Scientist: The target is the conserved opioid growth factor receptor (OGFr) domain-containing protein from Gammaproteobacteria: MHPINEFYLGLRKTTAFDCTLEDLWALPPSMIGVQYFYIEWLFPVDHASKWNRTVPTLHGDDLLFFQSNPEIQQKFLTSFDRIMHYFGIERVGNQVFADDTLKARGYWLKEVGHQEKKISRIMRSLAWCGQLELAKSLQALALELIVQKGHLKPNTLYIWQHLLDDLQDGLDNQAHPVHLMTP

The starting design is a 70-residue minibinder: SRQSLSIVFFKFFLKAAKLFRANLGDPEIARELRYYARALLEAMRGEPEVSEEDIRRAERLYREIEEALR

Where do they meet?

Colleague: Binder helix 1 lies across target F17, M31 and F37, while helix 2 runs past target V34 and Q35 and reaches K50, W51 and K117. All structures and outcomes here are predictions, with no binding measured.

Scientist: The first round is F12L, in helix 1. The phenylalanine touches target F17, L24, M31, Q35, F37 and Y38. What happens?

Colleague: Predicted binding is greatly reduced, and the binder cannot be placed reliably. In this starting context, the ring probably supplies hydrophobic contact that is hard to spare.

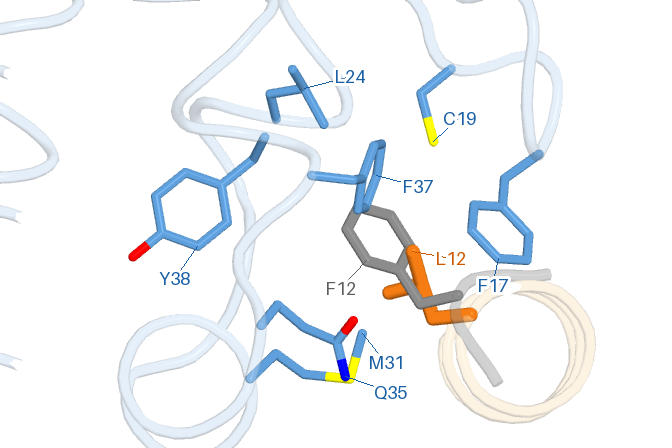
F12L, with the old side chain in gray, the new one in orange, and target residues including F17, M31 and F37 in blue. Throughout, dashed lines are the polar contacts of just the one model drawn; the description keeps to bonds found in a majority of the models.

Scientist: What about F9T? This helix 1 ring rests against target P28 and M31.

Colleague: It ranks far worse, with no dependable pose. Threonine is polar and a poor helix former, and either property may hurt here.

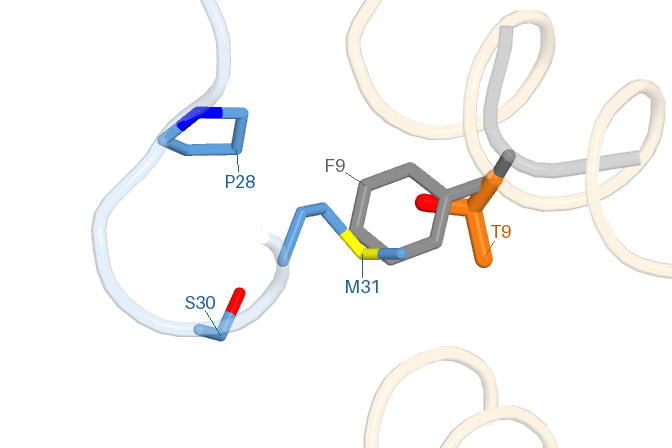
F9T beside target P28, S30 and M31.

Scientist: In helix 2, E32 forms salt bridges with target K50 and K117 and touches H114. How does E32I fare?

Colleague: The predicted effect is negative. The binder's placement becomes uncertain, plausibly because isoleucine cannot pair with the lysines.

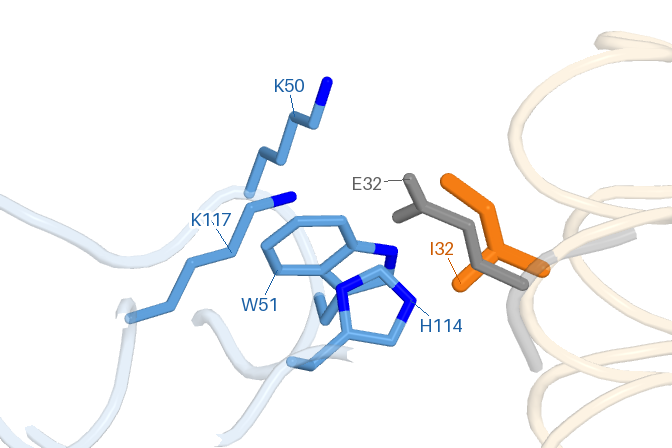
E32I with target K50, W51, H114 and K117.

Scientist: Q3, in the binder's opening loop, hydrogen bonds to target D23 and the backbone of D18. And Q3N?

Colleague: It ranks worse and has no trustworthy pose. Asparagine keeps the amide but is one carbon shorter, so it may fail to reach both partners.

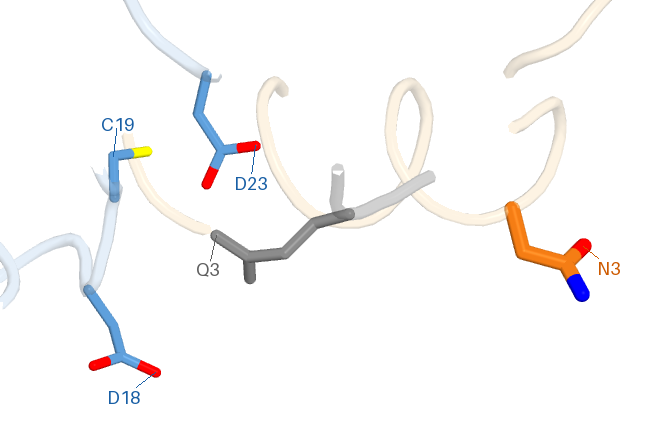
Q3N laid onto the earlier design's pose, near target D18, C19 and D23.

Scientist: What does V8F do in helix 1, where valine contacts target C19?

Colleague: It is expected to be a much weaker binder. No reliable arrangement emerges, perhaps because the ring is too bulky for the space. The start remains the best design so far.

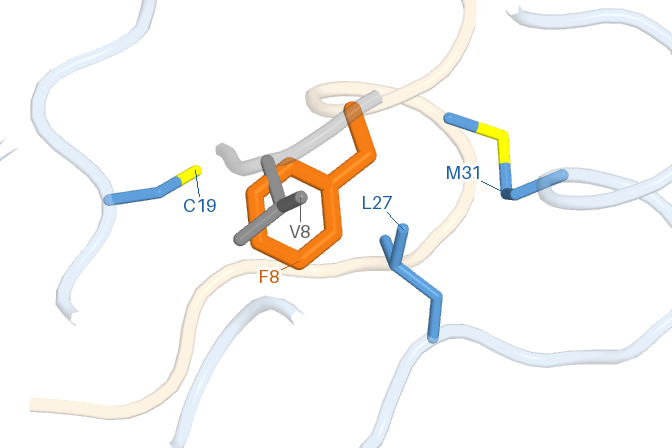
V8F with target C19, L27 and M31.

Scientist: Next is K15Y. This helix 1 lysine lies against target A16, F17 and F37.

Colleague: Predicted binding is greatly improved. Tyrosine keeps those neighbors and adds a hydrogen bond to target N52. Its ring likely suits the two phenylalanines while its hydroxyl reaches a polar partner. This becomes the best design so far.

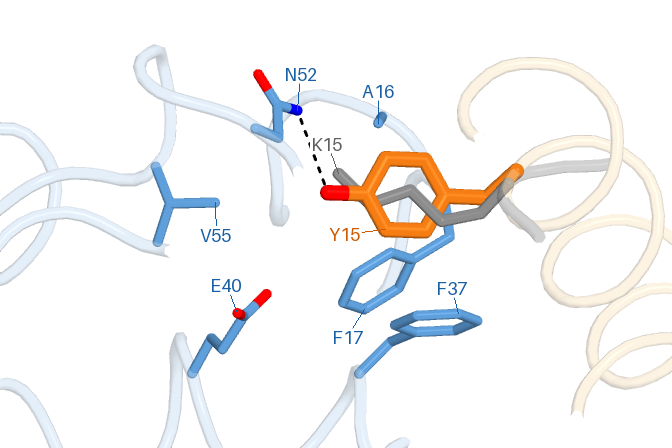
K15Y among target A16, F17, F37 and N52.

Scientist: On that design, binder E32 bridges to target K50 and K117, and both touches and hydrogen bonds to W51. What follows from E32V?

Colleague: It is predicted to destabilize the complex. Valine makes no lasting target contact, and binder Y36 loses touch with target W51. Again, the missing negative charge is a likely cause.

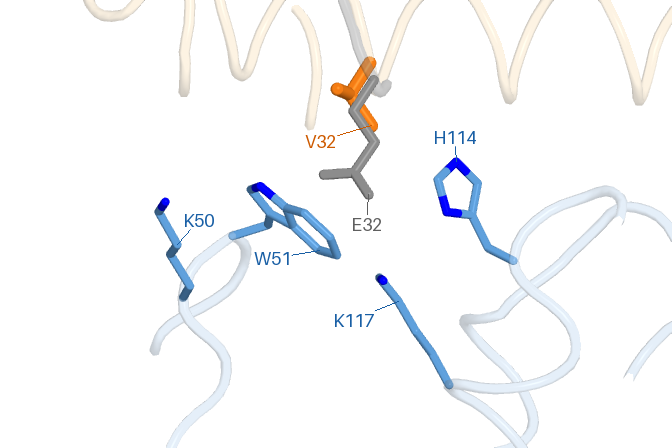
E32V near target K50, W51, H114 and K117.

Scientist: K11, in helix 1, touches target F17 and D18 and forms a salt bridge with the latter. How about K11F?

Colleague: That ranks worse. Phenylalanine touches both residues but gives up the salt bridge, which seems worth more here than an aromatic ring.

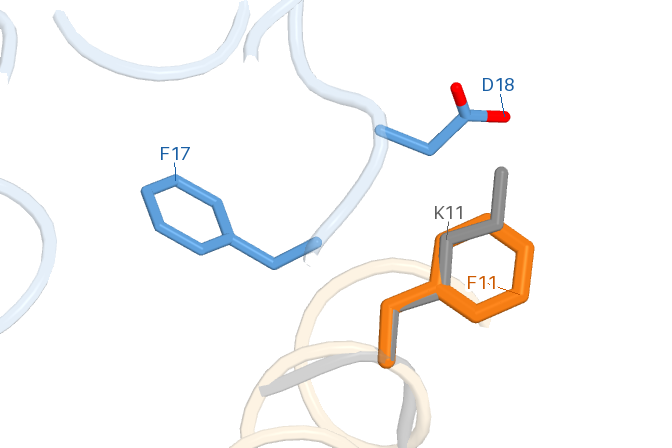
K11F beside target F17 and D18.

Scientist: The binder's own A16, in helix 1, contacts target F37. What does A16I bring?

Colleague: The predicted effect is positive. Isoleucine meets the same ring and probably covers it more fully, although binder Y36 loses its contact with target W51. The best design so far now carries K15Y+A16I.

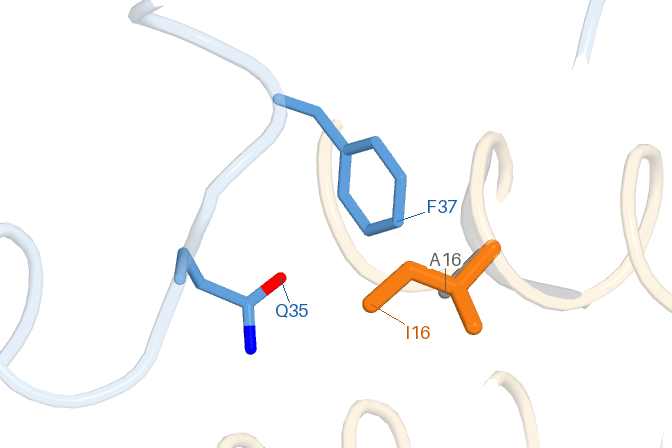
A16I with target Q35 and F37.

Scientist: In helix 2, I29 only grazes target K50 and W51. What about I29T?

Colleague: Predicted binding is essentially unchanged. Threonine just brushes target W51, and binder E32 loses its hydrogen bond to that residue. Position 29 appears peripheral, and the substitution is not kept.

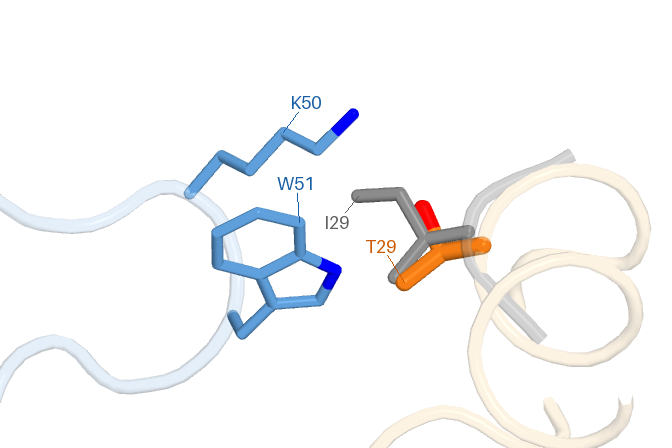
I29T near target K50 and W51.

Scientist: This round is F9A+F12L. Binder F9 touches target P28 and M31, while F12 now touches target F17, L24, M31 and Y38. How does the pair do?

Colleague: It ranks better and becomes the best design so far. A9 contacts target M31, and L12 contacts target F17 and L27. Binder L5 also reaches target M31, binder E47 meets target P28, and binder K11 gains a hydrogen bond to the target's D18 backbone.

Scientist: Why would that differ from F12L alone?

Colleague: Shrinking both side chains may let the helix settle differently. But Y15 and I16 are also present now, and F9A never appears alone, so neither substitution can take the credit.

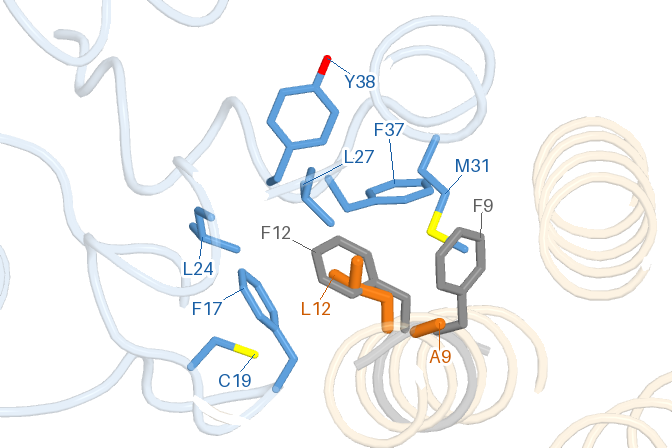
F9A+F12L with target residues including F17, L24, L27 and M31.

Scientist: A43, in helix 2, sits against target S30. What is the effect of A43I?

Colleague: Predicted binding is reduced. Isoleucine touches target M31 and V34 as well as S30, so the contacts alone do not explain it. Crowding is one possibility.

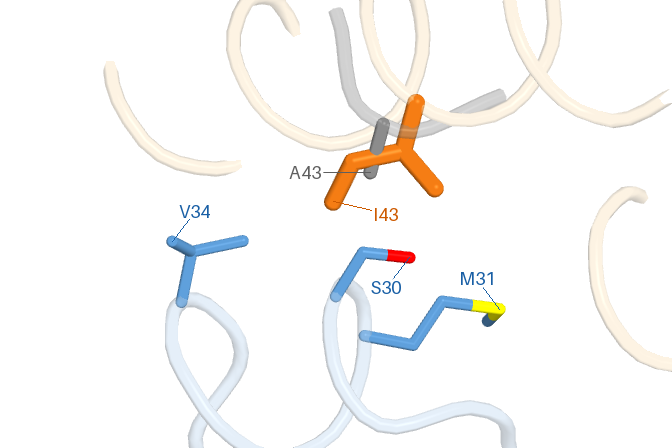
A43I beside target S30, M31 and V34.

Scientist: Binder loop residue E47 touches target P28 and hydrogen bonds to S30. And E47D?

Colleague: It ranks about the same. Aspartate trades those interactions for contact with target M31, suggesting that the hydrogen bond is dispensable. Glutamate stays.

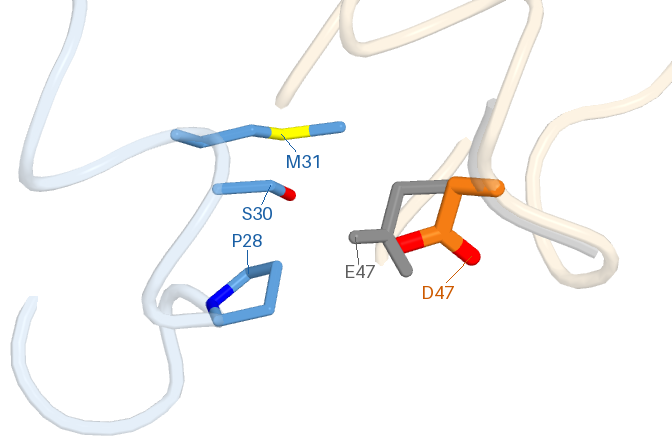
E47D with target P28, S30 and M31.

Scientist: Back in helix 1, A9 contacts target M31. How does A9L compare?

Colleague: It is expected to be a weaker binder. Leucine still touches M31, but binder L5 loses that contact and binder A43 parts from target S30. The larger side chain may prop the surfaces apart.

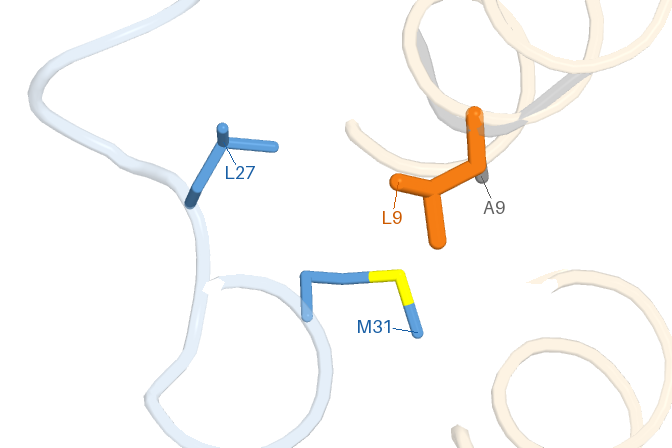
A9L near target L27 and M31.

Scientist: What about E47R, replacing the glutamate that meets target P28 and S30?

Colleague: It is predicted to destabilize the complex severely, leaving no credible pose. Since aspartate is tolerated, the reversed charge or the added length is the likely problem.

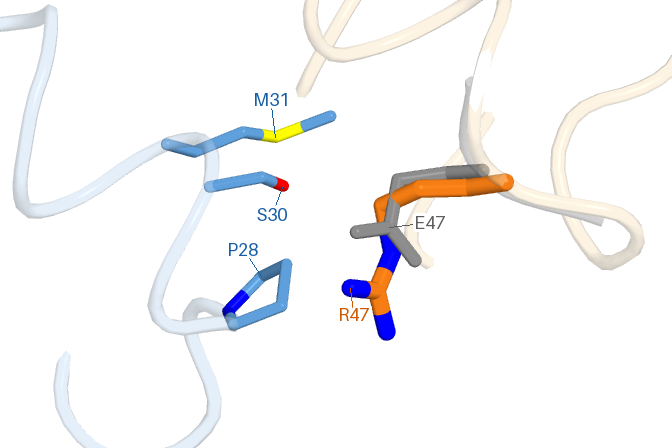
E47R laid onto the earlier design's pose, beside target P28, S30 and M31.

Scientist: And E32I on the current design, where the glutamate pairs with target K50 and K117 and touches W51?

Colleague: It ranks worse. Isoleucine keeps the W51 contact but loses both salt bridges, for which hydrophobic contact is apparently no substitute.

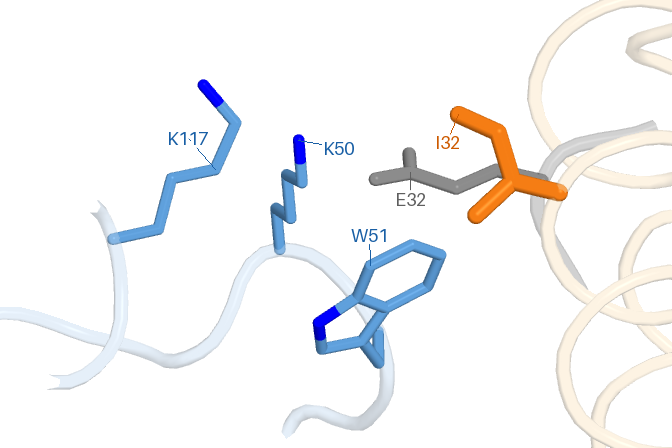
E32I with target K50, W51 and K117.

Scientist: Which design is best overall?

Colleague: The one carrying F9A+F12L+K15Y+A16I, which ranks far better than the start and has a confidently predicted interface: SRQSLSIVAFKLFLYIAKLFRANLGDPEIARELRYYARALLEAMRGEPEVSEEDIRRAERLYREIEEALR

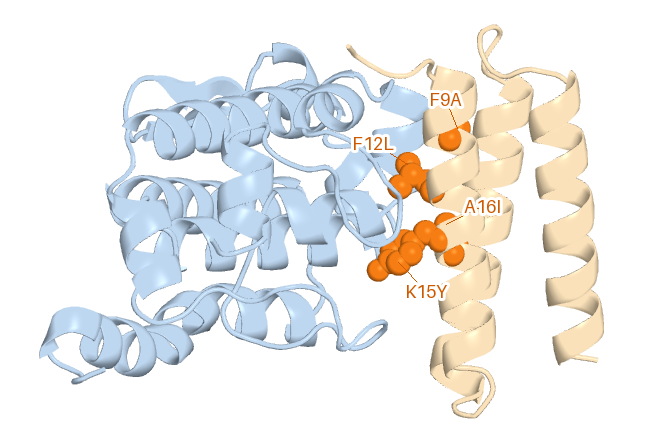
The whole final complex, with the target in pale blue, the binder in pale orange and the side chains that differ from the start as orange spheres.

Scientist: So what does this target want from a binder?

Colleague: The predictions favor a hydrophobic helix face over target F17 and F37, with tyrosine at binder position 15 also reaching target N52, and isoleucine at binder position 16. With those present, they favor alanine at 9 together with leucine at 12, near target M31 and L27.

Around that core, they favor specific polar partners: binder Q3 for target D18 and D23, binder K11 for target D18, and binder E32 for target K50 and K117. Binder position 47 accepts either acidic residue, and 29 tolerates threonine.

They disfavor replacing the salt bridges with hydrophobic side chains, shortening Q3, adding bulk to V8, A9 or A43, and putting arginine at 47. F9T and F12L each fare badly alone in the starting design, so the preferred size in that region seems to depend on the neighboring side chains.